Design review: an antibody Fv against an MBL-fold metallo-hydrolase

The target was an MBL-fold metallo-hydrolase from Actinomycetes, or possibly one domain of it: LAATGAPHAAGADDAAAVAEAAGTAGPRALVHGDVVTVGALRLDVVALRGHTPGGVALAYREPEDARAPGSVPGRVHLLTGDSLFPGGPGRTADPAAFDALMTDLETRVFERFRDDTWVYPGHGRDTTLGIERPRLARWRARGW

The starting Fv was: VH: EVQLQQSGAELVRPGALVKLSCKASGFSFSDSNIHWVKQRPEQGLELIGWINIARRKAIYDPKFQDKASITADTSSNTAYLQLSSLTSEDTAVYYCAREGPYGLDYWGQGTTLTVSS VL: DIKMTQSPSSMSASLGESVTITCKASRDIGYTVSWYQQKPWKSPKTLIYYADNLYDGVPSRFSGSGSGQDYSLTISSLESDDTATYYCLQDYDILVTFGSGTKLELK

Backbone model:
Amino acid sequence: LAATGAPHAAGADDAAAVAEAAGTAGPRALVHGDVVTVGALRLDVVALRGHTPGGVALAYREPEDARAPGSVPGRVHLLTGDSLFPGGPGRTADPAAFDALMTDLETRVFERFRDDTWVYPGHGRDTTLGIERPRLARWRARGW
Amino acid sequence: EVQLQQSGAELVRPGALVKLSCKASGFSFSDSNIHWVKQRPEQGLELIGWINIARRKAIYDPKFQDKASITADTSSNTAYLQLSSLTSEDTAVYYCAREGPYGLDYWGQGTTLTVSS
Amino acid sequence: DIKMTQSPSSMSASLGESVTITCKASRDIGYTVSWYQQKPWKSPKTLIYYADNLYDGVPSRFSGSGSGQDYSLTISSLESDDTATYYCLQDYDILVTFGSGTKLELK
């Protein structure tokens, strides 16, 4: 695996490289707060339960000394799988699972990361936390 | 096939109370959110409020907070809009609509309410 | 409260022409705009969702665009069946808000 995105960049191509690195990290049980290391890439594990019991997102943070064009020091890129999409959280089986996912999203993602944080779902369109953050009350009220 | 079948037209006097119904079929009603929308003659569409059926919680536009009551009965797959203290300004067509992932995707046929002044 | 400022309020156009209707949101709502067509005495029907996605069964002469605060609906190659009132809707907020509507008539 080429570690091409770690030093400086945060674009869609860099997100694809980070996603590829995450896919090749190998299977193991991931716990909230773990760090997955693939070459030079360090990815923080964020547990997002509710869609599946073991659901996780992976957070890549641009280096503080990033110099590449388009770099934003400290900006985060989240690979959210099926737990967070533009317009809402991922599907949950029942209201209790929905409440669990929303609580994890609020406390572990939205309270932790900046508005310029990119979100890359497992499929579909990308978004940012800044776009989605004002919609949390709507998601809680509609229940999905 | 998804359907929302609304109750028939109503002609009522000012000050009265009316309860409009919206019967759902072809989807999981208990897991759904239903919106109620008002359209006065020759006017645009206006949200009254909506209900999360699973949690039995309704949320209202402030203009309708003291006018409307939205409920649902999962045993009959029917949502209800109750309007109180009717005036001529309540003369309108009232729609129910299902909230899908991409907005209000299925609409009932509308119920015409006429408040004779 | 998110206000949707829709324009124009009415328009006339000829068969085969192209028209564009606009909505401006009072704040950045990302992409969470849908467009509805309502014919006289009928309930609204979905045309476009998430700003630019065509709803199932809607003819491709309808298209949407925009992001942030500025959105538009374009109807190309107008047909007589397109005589209707068109509404935008934001579903970004806990309460949805409609635009005031655009009445389209064919000459």

Residues are numbered sequentially along each chain, without an antibody numbering scheme. Binder residues carry VH or VL, and those without a chain label are the target's. Every structure here was computed, and every verdict on binding came from a prediction, not a measurement.

The site centered on an arginine-rich helical stretch from G130 to R142 and the loop after it, which carries W144. It was flanked by helical residues P95 and D99 and loop residues P86, G87 and R125. In the starting model, VH covered A141, R142 and W144, while VL lay along I131 to R138. Salt bridges joined VH R55 to D99, VH E99 to R138 and VL D52 to R125. Each mutant was compared with its parent, the best design up to that point.

Mutant 1. With VH N52W/R55W and VL V96W in place, the Fv was predicted to bind far more loosely. In CDR-H2, VH N52 had hydrogen-bonded to the backbone of A141 and R142, and VH R55 had paired with D99. VL V96 in CDR-L3 had only grazed R138. The mutant could not be placed reliably on the target. Trading fitted polar groups for bulky rings plausibly removed anchors and crowded the interface, though no single tryptophan could be blamed.

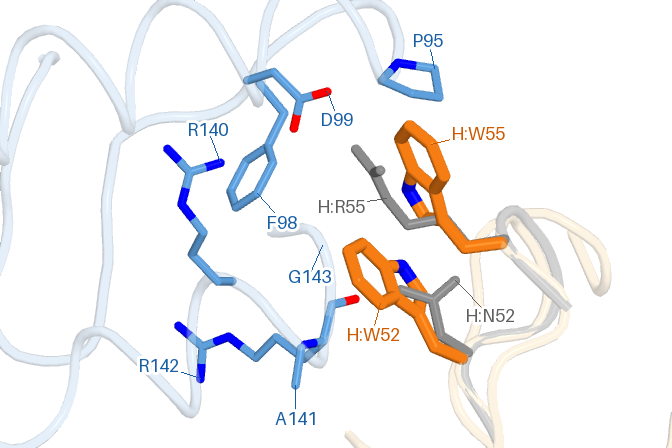
VH N52W/R55W laid onto the parent's pose near D99, A141 and R142, with old side chains in gray, new ones in orange and target residues in blue. Each close-up shows one of several predicted models, with close polar atoms joined by dashes; a bond that most other predictions lack is treated as absent in the text.

Mutant 2. For VL R27F/T32E/D93Q, binding was expected to be much weaker than the parent's. In CDR-L1, VL R27 had made no lasting contact and VL T32 had packed against R135. VL D93 in CDR-L3 had bonded to R138 through its backbone. A glutamate beside R135 looked complementary, but no dependable pose emerged. Its length may have been a poor fit, or the other mutations may have disturbed the loops.

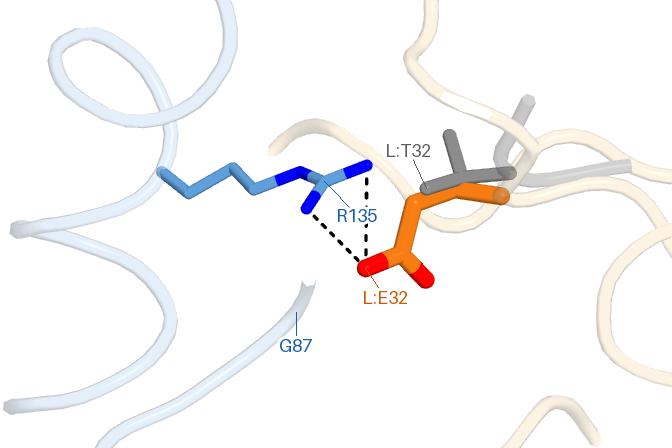
VL T32E beside G87 and R135.

Mutant 3. Versus the parent, VH R55H/G100D with VL Y31H bound worse in the prediction. VH R55 had supplied the salt bridge to D99, and VH G100 in CDR-H3 had sat at the edge of W144. VL Y31 in CDR-L1 had rested on P86 and hydrogen-bonded to E132 and the G87 backbone. The mutant's pose was too uncertain to read. Histidine, shorter than either residue it replaced and mostly uncharged, probably could not reproduce those interactions.

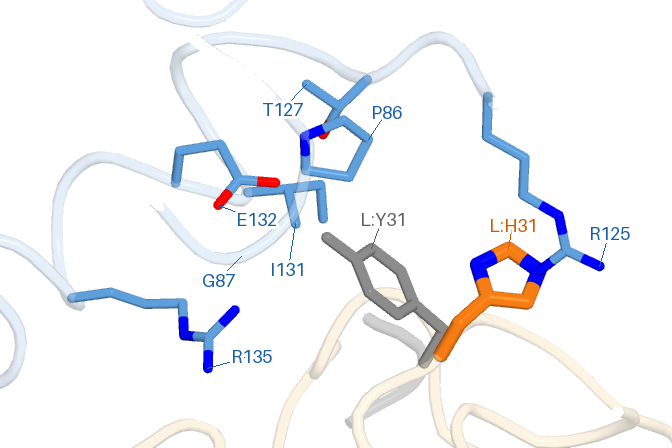
VL Y31H among P86, G87, R125, E132 and R135.

Mutant 4. Predicted affinity after VL N53Q was essentially unchanged. This CDR-L2 position only brushed R125 with either amide, so the extra methylene apparently had little to offer. Nearby, VL Y31 gained packing on R125 and VL Y92 on I131, while VL I94 lost its backbone hydrogen bond to R138. The parent was kept.

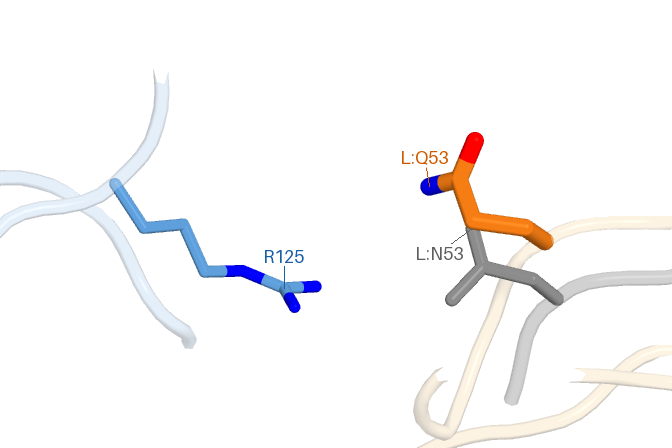
VL N53Q next to R125.

Mutant 5. VH P101T behaved in the model as a binder equivalent to the parent. The CDR-H3 proline had skimmed W144, and threonine skimmed both W144 and R142 without engaging either. The VL shifts of mutant 4 recurred, and VL T32 lost its packing on R135. The loop seemed not to need proline's rigidity, but the mutation was not kept.

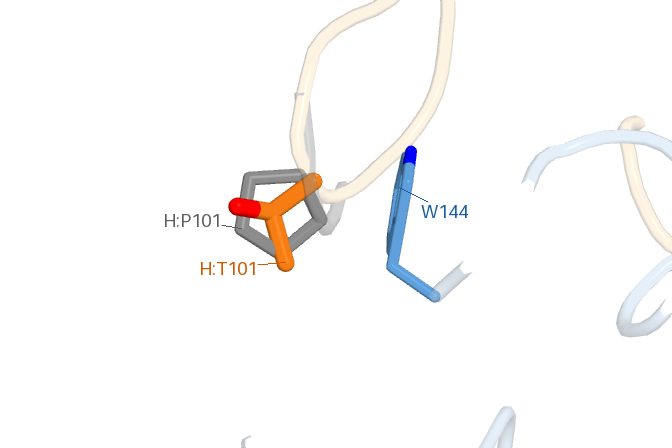
VH P101T next to W144.

Mutant 6. Under VH N33D/R55P and VL Y92K, predicted affinity fell sharply. VH N33 in CDR-H1 had packed on R142 and hydrogen-bonded to its backbone. VL Y92 in CDR-L3 had lain across P134 and R135 while bonding to the I131 backbone. No credible pose was found. Aspartate lacks asparagine's side-chain donor, proline cannot pair with D99, and lysine would bring positive charge up to R135. Any of these could have contributed, and the starting design remained the parent.

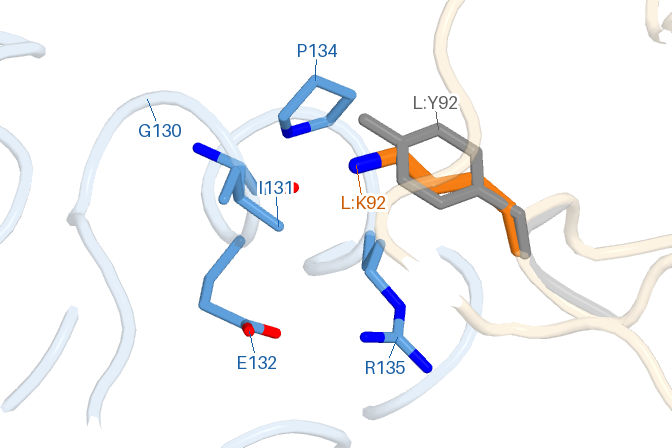
VL Y92K laid onto the parent's pose near I131, P134 and R135.

Mutant 7. Once VH G100T and VL I94L were introduced, the Fv was predicted to bind more tightly. VH T100 stayed as marginal to W144 as the glycine had been. In CDR-L3, VL I94 had packed on A141 and made a backbone hydrogen bond to R138, whereas leucine packed against R138 itself. Its branching may suit the aliphatic stem of that arginine, and threonine may have steadied CDR-H3, but the two effects were not separated. VL Y92 also gained packing on I131, as it had in neutral mutants. This became the parent.

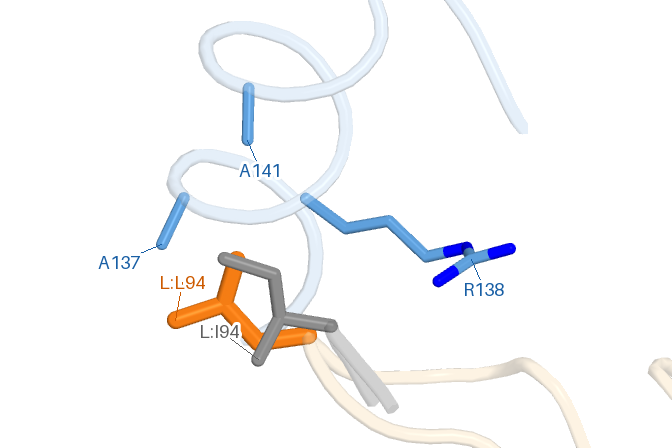
VL I94L beside A137, R138 and A141.

Mutant 8. For VL R27K/Y50F/L94Q, the expectation was weaker binding than the parent's. VL K27 lost the arginine's faint contact with G130 and P134, and VL F50 in CDR-L2 stayed peripheral to P86 and R125. VL Q94 kept the packing on R138, added packing on A137 and bonded to the A137 backbone. However, the hydrogen bonds from VH N52 to the R142 backbone and from the VL D91 backbone to R138 disappeared. The new polar contact may have come at the cost of the wider fit.

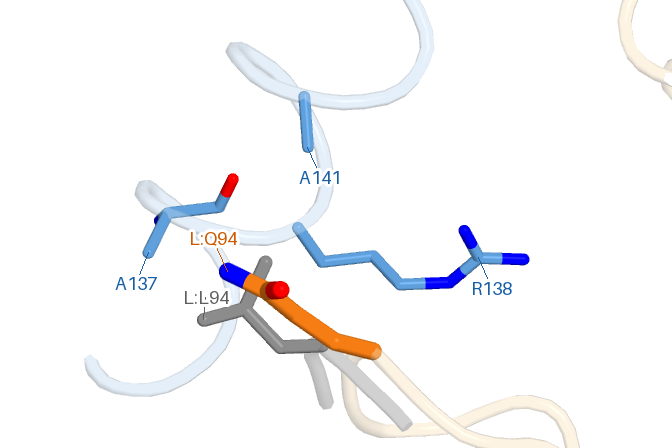
VL L94Q beside A137, R138 and A141.

Mutant 9. Relative to the parent, VH K57L was predicted to bind better. The CDR-H2 lysine had made no persistent contact, while leucine packed on A141. VL Y50 also gained a hydrogen bond to the P86 backbone, and VH N33 lost packing on R142. As a single mutation, this was clean evidence for the position. Covering the alanine's methyl group was the likely benefit, perhaps helped by removing a positive charge near an arginine-rich surface. It was carried forward.

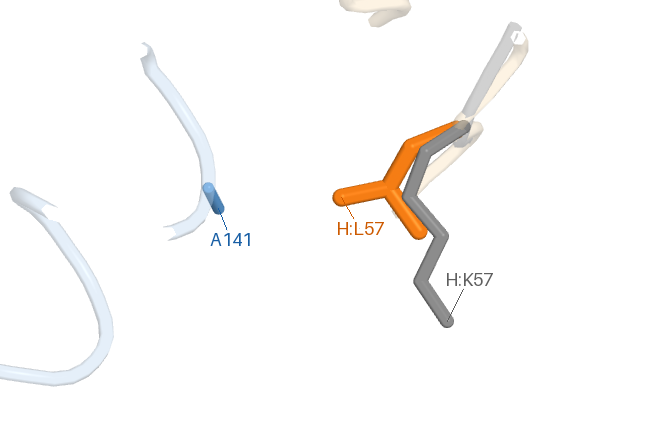
VH K57L next to A141.

Mutant 10. Computed affinity after VH A54Q/A58I/P101D was improved. Both CDR-H2 alanines had been clear of the target; VH Q54 just reached P95, and VH I58 stayed out of contact. VH P101 had packed on W144 in this parent, and the aspartate instead hydrogen-bonded to W144 and formed a salt bridge with R91. VH N33 gained packing on W144, while VL D91 and VL Y92 lost backbone bonds to R135. The added charge pair was a plausible cause, since neutral threonine had earlier gained nothing here, but it was not isolated. All three mutations were kept.

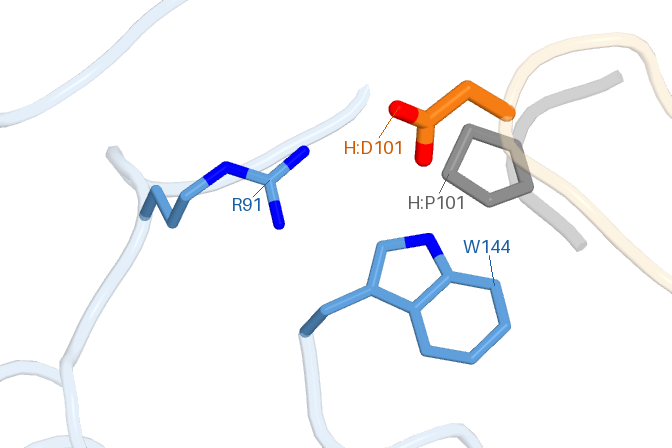
VH P101D with R91 and W144.

Mutant 11. VH R55K with VL G30A/Y31I behaved as a compromised binder in the model. VH K55 preserved the salt bridge to D99 but lost the arginine's hydrogen bond to the P95 backbone. VL A30 retained the backbone bond to R135, and VL I31 packed on R125 as the tyrosine had. Elsewhere, VL Y92 lost packing on I131 and VL L94 lost a backbone bond to R138. Arginine's broad guanidinium can serve neighboring acceptors better than lysine's amine, although the CDR-L1 mutations may have shared the cost.

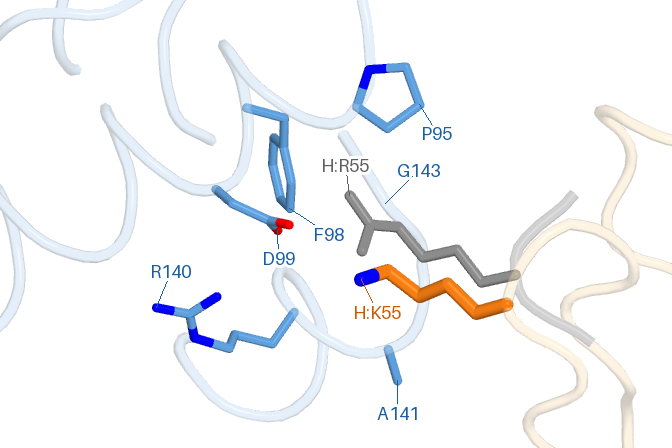
VH R55K near P95, F98 and D99.

Mutant 12. Under VH L57F and VL Y50F/D93S, predicted affinity held steady. VH F57 covered A141 as leucine had, and VL F50 packed on P86, which the tyrosine had only grazed. VL S93 lost the backbone bond to R138, and VH D101 lost its hydrogen bond to W144. Small gains and losses may have canceled, and the parent stayed.

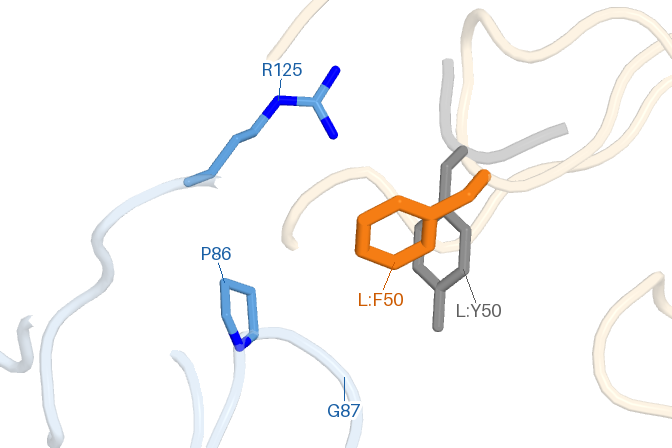
VL Y50F near P86, G87 and R125.

Mutant 13. With VH L57F/E99I and VL Y92M, the Fv was predicted to bind far more loosely. VH F57 again packed on A141. In CDR-H3, VH E99 had formed a salt bridge with R138 and packed on R142 and W144, but isoleucine made only glancing contact with R138 and W144. VL M92 still covered P134 and R135, yet lost both the packing and the hydrogen bond at I131. VH N33 regained packing on R142. Because VH L57F had been tolerated in mutant 12, the missing carboxylate and tyrosine were the likelier causes.

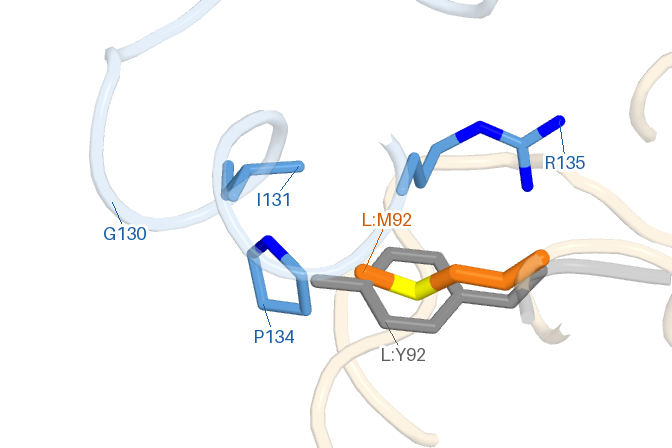
VL Y92M near I131, P134 and R135.

Mutant 14. For VH S30A, binding was expected to be on par with the parent's. Neither residue at this CDR-H1 position engaged the target, so the hydroxyl appeared dispensable. The mutation was not kept.

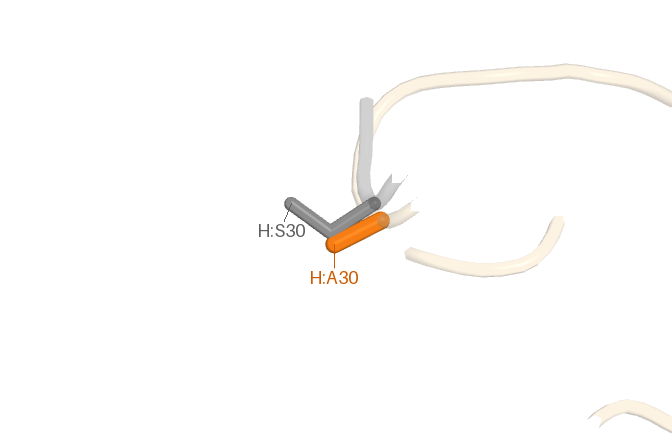
VH S30A, with no target residue close enough to be drawn.

Mutant 15. Compared with the parent, VH I53T/Y102K with VL Y31D was modeled as binding better. The VH positions, in CDR-H2 and CDR-H3, had no lasting target contact before or after. VL D31 replaced the tyrosine's packing on R125 with a salt bridge, a pairing that histidine and isoleucine could not have offered. VH H35 gained a hydrogen bond to R138. Packing also shifted: VH N33 moved from W144 to R142, VH E99 left R142, and VH D101 lay against W144 without hydrogen-bonding to it. The salt bridge was the most direct explanation, though indirect VH effects remained possible. This became the parent.

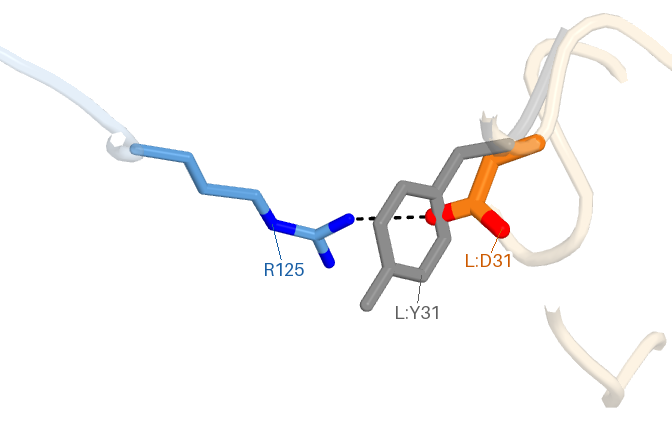
VL Y31D next to R125.

Mutant 16. Predicted affinity after VL D28I/V96W was reduced. VL D28 in CDR-L1 had packed on I131, and isoleucine, despite being hydrophobic, made less contact. VL W96 packed on R138, which valine had hardly reached, and VL D91 gained a salt bridge to it. Lost were the hydrogen bonds from VH H35 to R138 and from the VL G30 backbone to R135, along with VH N33's packing on R142. The indole may have disturbed the arrangement around R138, but it was never tested alone.

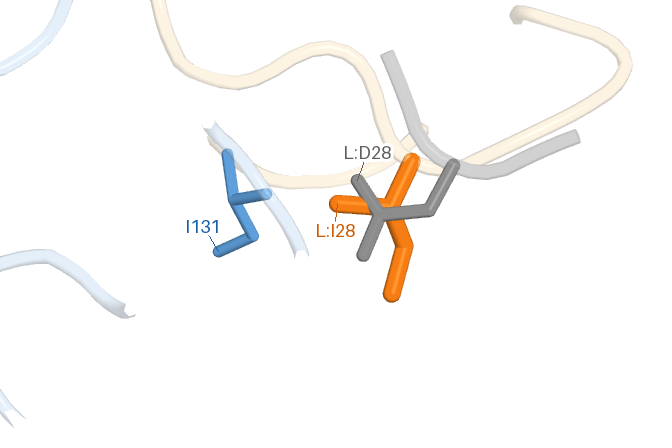
VL D28I next to I131.

The best design overall was mutant 15, which carried VH I53T/A54Q/K57L/A58I/G100T/P101D/Y102K and VL Y31D/I94L. It had a confidently modeled interface and was predicted to bind far better than the start.

Its sequence was: VH: EVQLQQSGAELVRPGALVKLSCKASGFSFSDSNIHWVKQRPEQGLELIGWINTQRRLIIYDPKFQDKASITADTSSNTAYLQLSSLTSEDTAVYYCARETDKGLDYWGQGTTLTVSS VL: DIKMTQSPSSMSASLGESVTITCKASRDIGDTVSWYQQKPWKSPKTLIYYADNLYDGVPSRFSGSGSGQDYSLTISSLESDDTATYYCLQDYDLLVTFGSGTKLELK

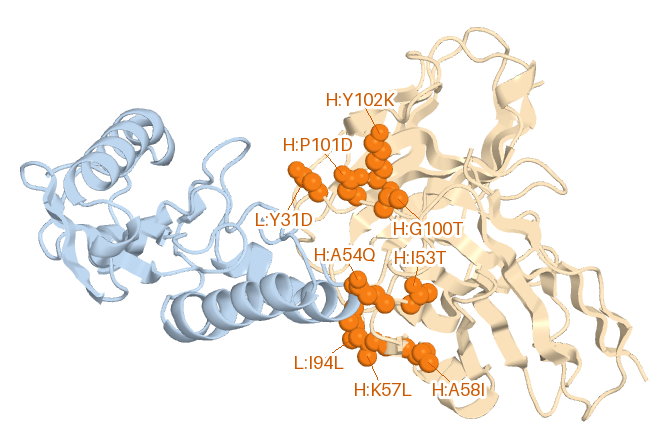
The whole final complex, with the target in pale blue, the binder in pale orange and side chains that differ from the start as orange spheres.

The predictions favored acidic partners for the target's arginines, with VH E99 at R138 and VL D31 and VL D52 at R125. Aspartate at VH 101 was also part of a gain, although the final model showed it packing on W144 without the bridge to R91. R135 was held by hydrogen bonds from VL T32, VL Y50 and the CDR-L1 backbone, and R138 by further bonds from VH H35 and the CDR-L3 backbone. At the acidic D99, the models favored keeping arginine at VH 55, since every mutant that replaced it fared worse, albeit always alongside other mutations.

Along the helix, the predictions favored hydrophobic cover for A141 from VH 57 (leucine, with phenylalanine apparently tolerated), beside VH W50 and VH I59. They also favored leucine at VL 94 against A137 and R138, tyrosine at VL 92 across I131, P134 and R135, and asparagines at VH 33 and VH 52 for the backbone at the helix end. They argued against mutants that stripped these anchors, placed tryptophan at VL 96 or put glutamate at VL 32, though those verdicts all rested on combined mutations. Conservative changes at the margins, such as VH S30A and VL N53Q, offered no predicted benefit.